Side-chain swaps in a minibinder against a Vulcanisaeta THUMP domain-containing protein

An isoleucine sits at the middle of this site, offering its backbone to a binder strand and its side chain to a binder helix. It belongs to the target, a THUMP domain-containing protein from Vulcanisaeta, of which the sequence here may be a single domain. All structures and binding outcomes below are computed predictions, with nothing measured.

Target sequence: MSIERAMDILRKYPLCNHCLGRLFARLGTGLDNEERGRAIKDYLLMRIHERILNEGLSDELLNDIKALAMSGHEPSIKFLSNMGINVSPVKCYVCGDNIFTRLNEWADNIANSLRSLGIEFRSFRLGSKVPLDILSRELSITTEFNVSSAESIKREINRELGKRVSAILGVPFNREEPDVEVVIDINTGSVETQVMPIYILARYRKVHRLVNGEGR

Starting minibinder, 68 residues: RMYRYKVIVKSDDDELEFEFETPNPLSKDEMRKKGQEILDDFIEEVLKKLEDEDDFEIFFMLKMRQIR

A model of the two together, with the target as the first chain:
Amino acid sequence: MSIERAMDILRKYPLCNHCLGRLFARLGTGLDNEERGRAIKDYLLMRIHERILNEGLSDELLNDIKALAMSGHEPSIKFLSNMGINVSPVKCYVCGDNIFTRLNEWADNIANSLRSLGIEFRSFRLGSKVPLDILSRELSITTEFNVSSAESIKREINRELGKRVSAILGVPFNREEPDVEVVIDINTGSVETQVMPIYILARYRKVHRLVNGEGR
Amino acid sequence: RMYRYKVIVKSDDDELEFEFETPNPLSKDEMRKKGQEILDDFIEEVLKKLEDEDDFEIFFMLKMRQIR
């Protein structure tokens, strides 16, 4: 999917940098989603400005800059302000600006909850409960625009919180055999923790091998 | 401070549940080693009861977790 398709999306749905970046998660593998979303908006503004210089300002081009500004793109807001046009950004259509602004707060709370378990652990696994309406809005965009390469918002939340909690606690977050597991409810902020058990399984089979009654 | 562990060990027909404490926390490797010792003792007891039986198969499971 071409980066220019991002303008089509932003014309209809204001998206924060995180939520826009996830739609193009296959591109720029060294960028995180916030960086990618910002880079796409910067690129779009530069392409629009180039068109203005070559073709003159049109209503279409002006409306595109307004869409960028409504999505919270500060350079576009400033560009319009220099033209005497004031645009106030609106909340992200997917996350409502209520998730990625709170990552540090939640990471502190999670780290405290894990410490309060009172056990020594060398790894953890982190998951999240994301409200269904957020998941539905994301699915609506990916379906409407046929976005096949998007990263899910849940995966981004889990990664970004996992990194922050890992840095606080000094232990890695683990996918397969964590010592502890934590789940945060994004809507309530509540944190649930669990100490993961070990399991040992064994099978014993005795087969009669001898006619004289000897066996194992 | 003492560290507390809950153990469930069972076979098809037998089950034990108990707790134990240690002065130092057990690593995951230490838990596996301790769990294997407990399981081996349980297996030995169960098999003694089946010493006169022929042609059987029996499954064993131990579950252990830190609870304090």

In the starting model, the binder's third strand runs alongside a target strand, with binder F56, I58, F60, L62 and M64 making backbone hydrogen bonds to target K206, Y204, A202, I200 and I198, respectively. The binder's first helix covers this seam, placing M31 on target I198, Q36 and L39 on target I200, and L47 on target Y204. Binder K28 and R32 reach an acidic target loop containing E177 and D179. This design is the first running best.

1. What does K28->R do in the binder's helix? It is predicted to be beneficial. The lysine forms a salt bridge with target D179, hydrogen bonds to the backbone of P178 and rests on I198. Arginine pairs with target E177 instead, keeps the P178 bond and adds bonds to the backbone of M196 and P197. Its broad guanidinium group can serve several acceptors at once, which plausibly outweighs losses elsewhere, including the salt bridge from binder D54 to target K206. R28 is carried forward.

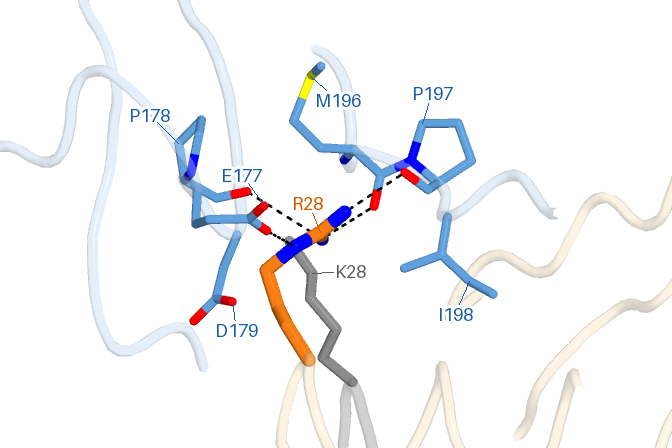
K28->R beside target E177, P178, D179, M196, P197 and I198, with the old side chain gray, the new one orange and target residues blue. Dashes in these pictures mark polar contacts in a single prediction; a bond that most other predictions lack is treated as absent in the text.

2. How does R1M's position at the binder's N-terminus combine with a change in its third strand, in the variant R1->M/R65->F? The pair is predicted to be deleterious. R1 only grazes target G118, and methionine finds no lasting partner, while F65 lies against target P197 as the arginine does. Elsewhere, binder R28 switches from target E177 to D179, binder R32 loses its salt bridge to E177, and binder D29 gains one to target R122. This rearrangement may be the cost, but neither swap can be blamed alone. Both are dropped.

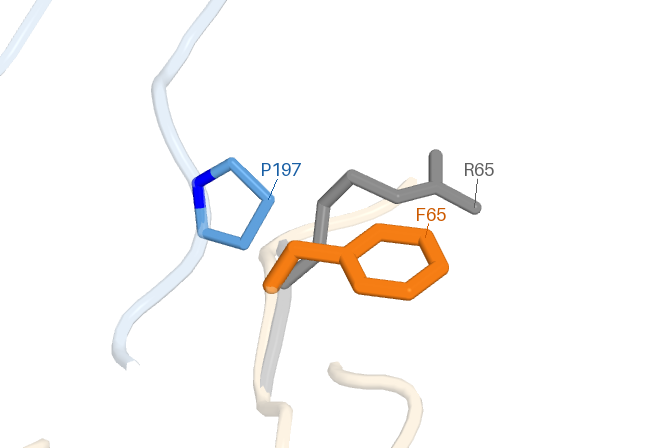
R65->F near target P197, with the old binder laid onto the new pose.

3. What follows from G35->W, in the binder's helix? This swap is predicted to be strongly deleterious. The glycine sits just within reach of target I200, and the tryptophan variant cannot be placed reliably on the target, so it has no contacts to interpret. A likely explanation is that the helix passes too close to the target strand to admit an indole ring. G35 stays.

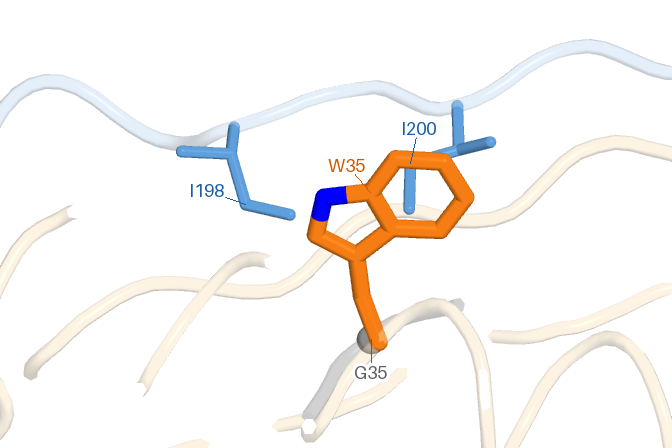
G35->W near target I198 and I200, with the variant laid onto the earlier design's pose.

4. How does M61->W fare on the binder's third strand? It is predicted to be neutral. Both side chains lie against target L201, so the larger ring appears to do much the same job. Binder D54 and D55 gain polar contacts with target K206, while binder I58 and F60 lose their packing on target Y204 and A202. The running best keeps M61.

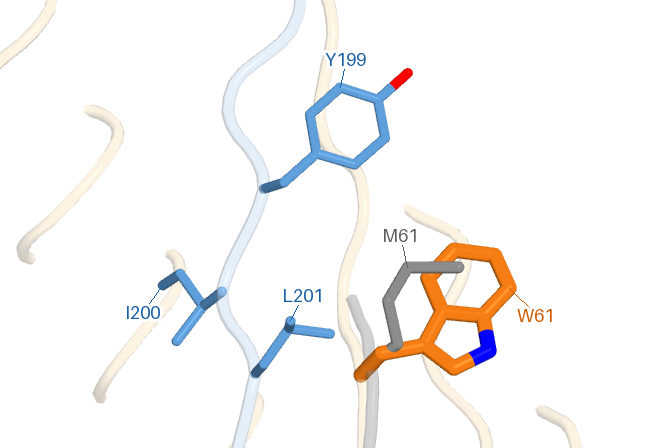
M61->W beside target Y199, I200 and L201.

5. What happens with R28->W, facing the target's acidic loop? The change is predicted to be deleterious. Tryptophan settles against target D179 and I198 but gives up the salt bridge to E177 and the hydrogen bonds to the backbone of P178, M196 and P197. Together with the lysine comparison, this suggests that the position rewards a positive charge with several hydrogen bond donors more than it rewards bulk. R28 remains.

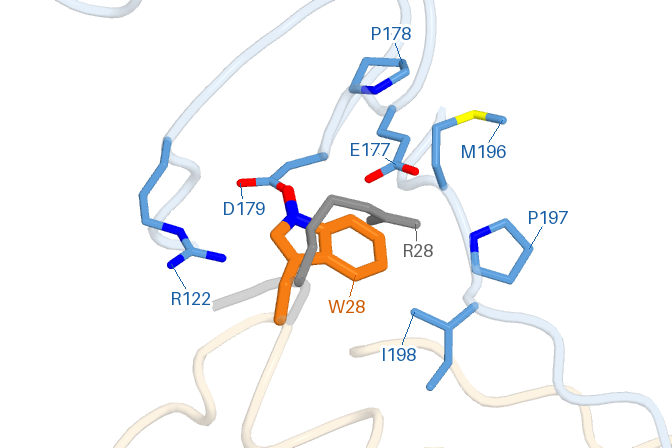
R28->W among target R122, E177, P178, D179, M196, P197 and I198.

6. What is the effect of S27->L, in the binder loop before the helix? The variant is predicted to be neutral. Serine merely brushes target R122, whereas leucine packs against it, and binder D54 picks up a hydrogen bond to target H208. These added contacts bring no clear predicted gain, and S27 is retained.

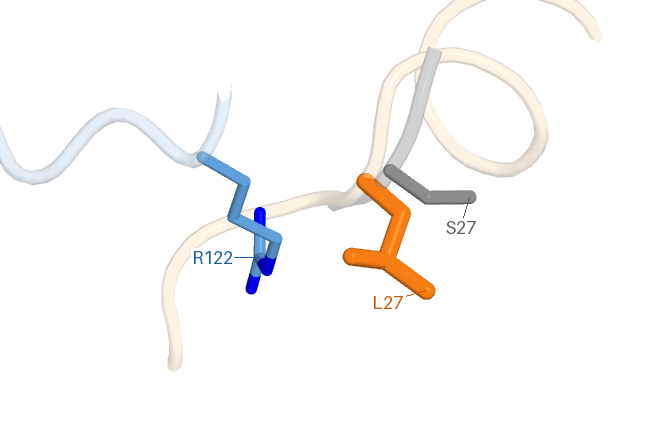
S27->L beside target R122.

7. What does R1->G do at the binder's N-terminus? Removing the side chain is predicted to be neutral. Arginine has only a marginal contact with target G118 and glycine has no persistent one, so there seems to be little to lose. The running best is unchanged.

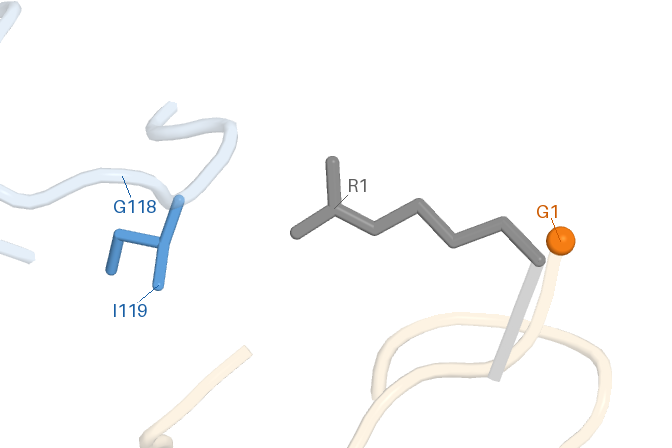
R1->G near target G118 and I119.

8. How does the binder's helix respond to M31->T? The swap is predicted to be deleterious. Threonine still touches target I198, but binder R28 and R32 both lose their salt bridges to target E177, with R28 moving to D179 and I198. Short, polar and branched near the backbone, threonine probably covers I198 less well than methionine and may shift the helix. M31 is kept.

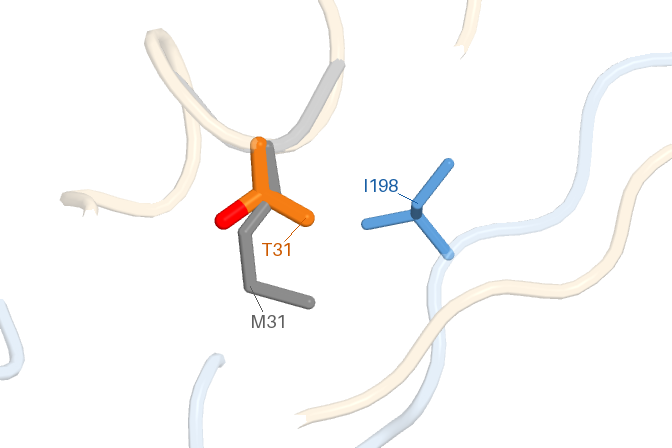
M31->T beside target I198, with the old binder laid onto the new pose.

9. What comes of L39->F, farther along the same helix? It is predicted to be neutral. Leucine contacts target I200, and phenylalanine extends that reach to L201 and A202. Binder F60 meanwhile loses its packing on A202, so the new ring may simply take over surface that was already covered. L39 stays.

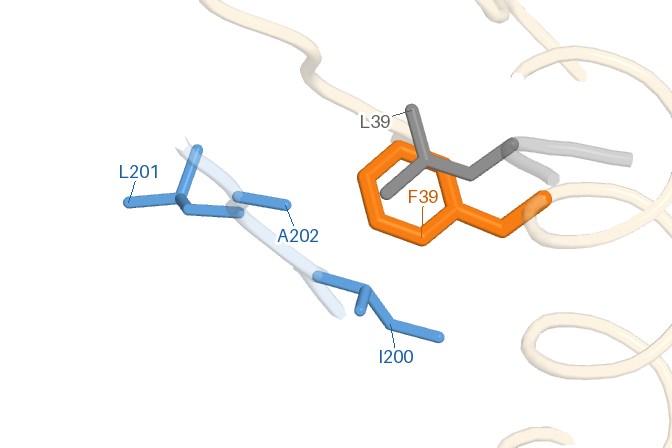
L39->F beside target I200, L201 and A202.

10. How does R1->F fare at the start of the binder? An aromatic ring here is predicted to be neutral. It finds no stable partner to replace the faint contact with target G118, although the backbone of binder L26 gains a hydrogen bond to target R122. The swap is not kept. Tolerance of both glycine and phenylalanine hints that R65->F is the costlier half of variant 2, without proving it.

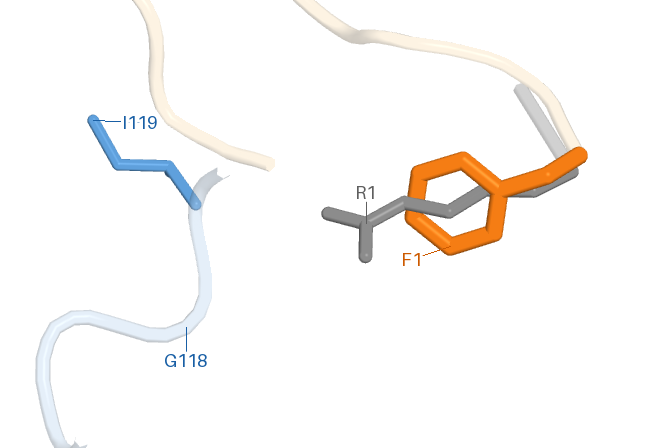
R1->F near target G118 and I119.

11. What does E57->D do on the binder's third strand? The shorter acid is predicted to be neutral. It preserves the salt bridge with target R203, while its packing moves from R203 to R205. Binder F56 also gains contact with R205, and binder I58 and F60 lose packing on target Y204 and A202. Either acid seems able to supply the charge, and E57 remains.

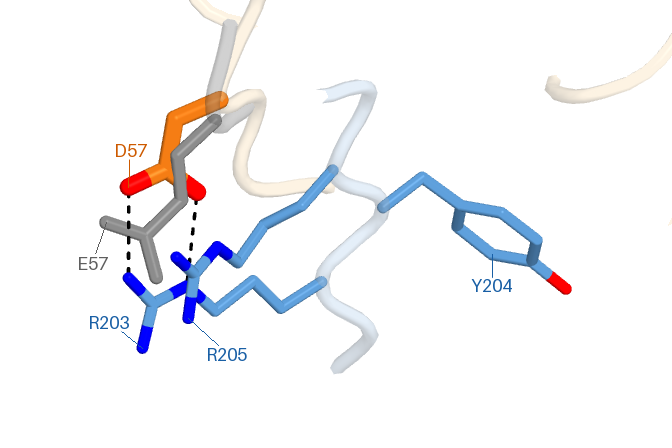
E57->D beside target R203, Y204 and R205.

12. What is the result of L50->Y, at the end of the binder's helix? This variant is predicted to be neutral. Neither residue holds a contact with the target, which fits that result. Some contacts elsewhere lapse at no evident cost, including the hydrogen bond from the backbone of binder E51 to target K206. The running best keeps L50.

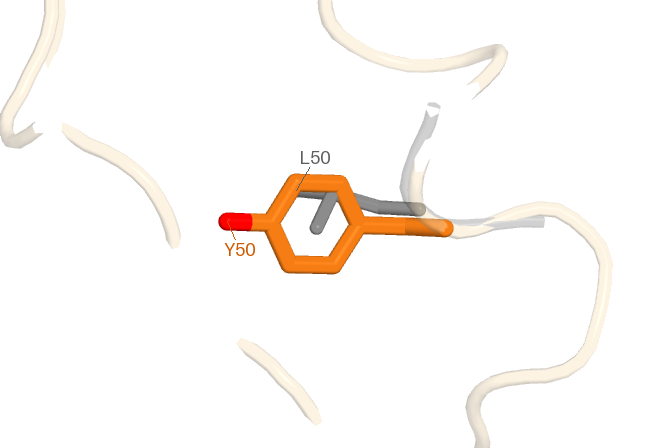
L50->Y, with no target residue close enough to be drawn.

13. What happens with P25->L, in the binder loop before the helix? The swap is predicted to be beneficial. Proline hardly reaches target R122, whereas leucine packs against both E120 and R122 and hydrogen bonds to R122 through its own backbone. Replacing proline frees a backbone NH and relaxes the local geometry, so the gain may come from the main chain as well as the side chain. Binder R32 loses its contact with target I198, but L25 joins the running best.

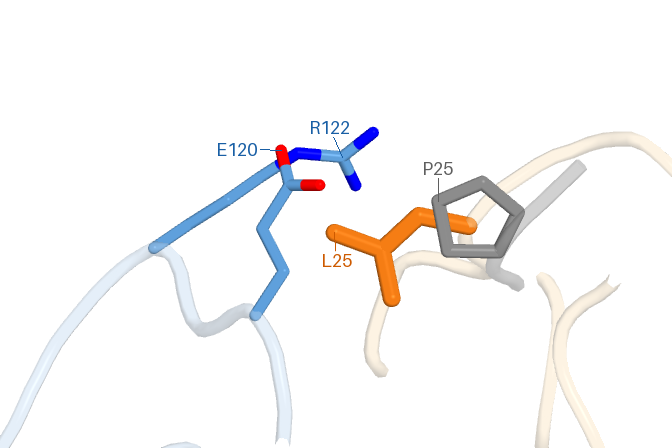
P25->L beside target E120 and R122.

14. How does F59->L/R65->Q fare on the binder's third strand? Together the swaps are predicted to be beneficial. Leucine rests on target R203 as phenylalanine does. Glutamine keeps the contact with target P197, adds packing on V195 and hydrogen bonds to the V195 backbone. Binder E57 and R68 also gain contacts with target R205 and G118, respectively. The glutamine's new bond is an appealing explanation, but neither swap is tested alone. Both are carried forward.

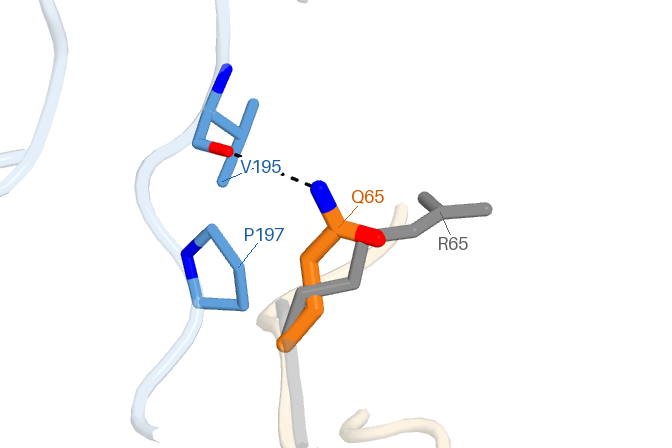
R65->Q beside target V195 and P197.

15. What does D54->N/Q66->Y do, near opposite ends of that binder strand? The combination is predicted to be strongly deleterious. D54 hydrogen bonds to target H208, while asparagine makes no lasting contact. Tyrosine still lies on target I119 but lacks the glutamine's hydrogen bond to the E120 backbone. Binder F60 and Q65 also lose packing on target A202 and V195. Losing polar anchors at both ends may loosen the strand, though each swap's share is unknown. Neither is kept.

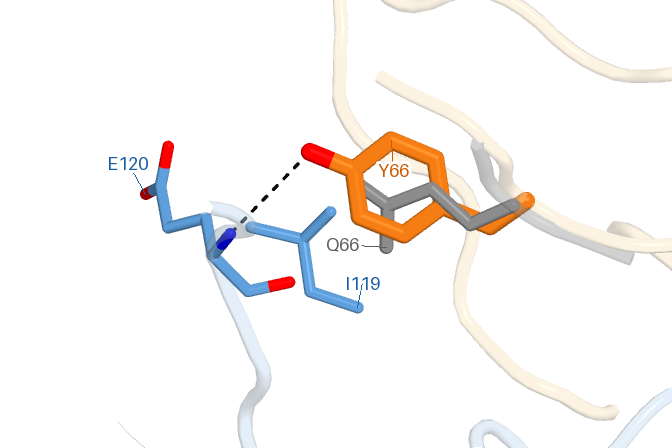
Q66->Y beside target I119 and E120.

The best design overall is variant 14, which carries P25->L/K28->R/F59->L/R65->Q. It is predicted to bind far better than the starting design, and its interface is modelled with confidence.

Final sequence: RMYRYKVIVKSDDDELEFEFETPNLLSRDEMRKKGQEILDDFIEEVLKKLEDEDDFEILFMLKMQQIR

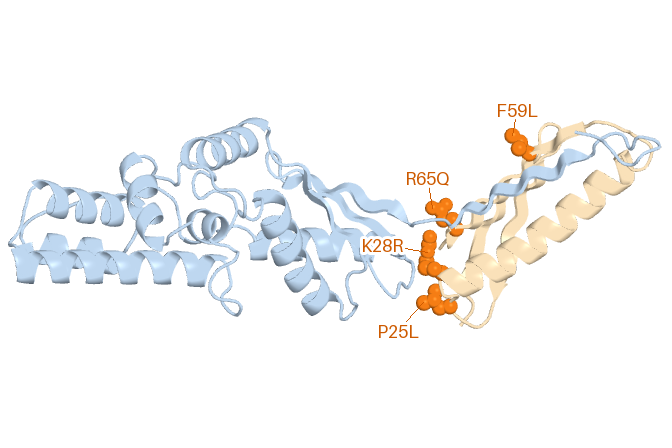
The final complex, with the target pale blue, the binder pale orange and the side chains that differ from the start as orange spheres.

The predictions favor a binder that pairs a strand with target I198 through K206, using binder positions 56 to 64, and covers the target's I198, I200 and Y204 with hydrophobic helix residues such as M31, L39 and L47. They favor arginine at binder 28, reaching target E177 and nearby backbone, and leucine over proline at binder 25, beside target E120 and R122. Either acid at binder 57 suits target R203. Binder L59 with Q65, and D54 with Q66, are supported only as pairs. Larger rings at binder 39, 50 and 61 bring no predicted gain, nor do the single swaps at 1 and 27. The changes to avoid are tryptophan at binder 28 or 35, threonine at 31, and the combinations R1->M/R65->F and D54->N/Q66->Y.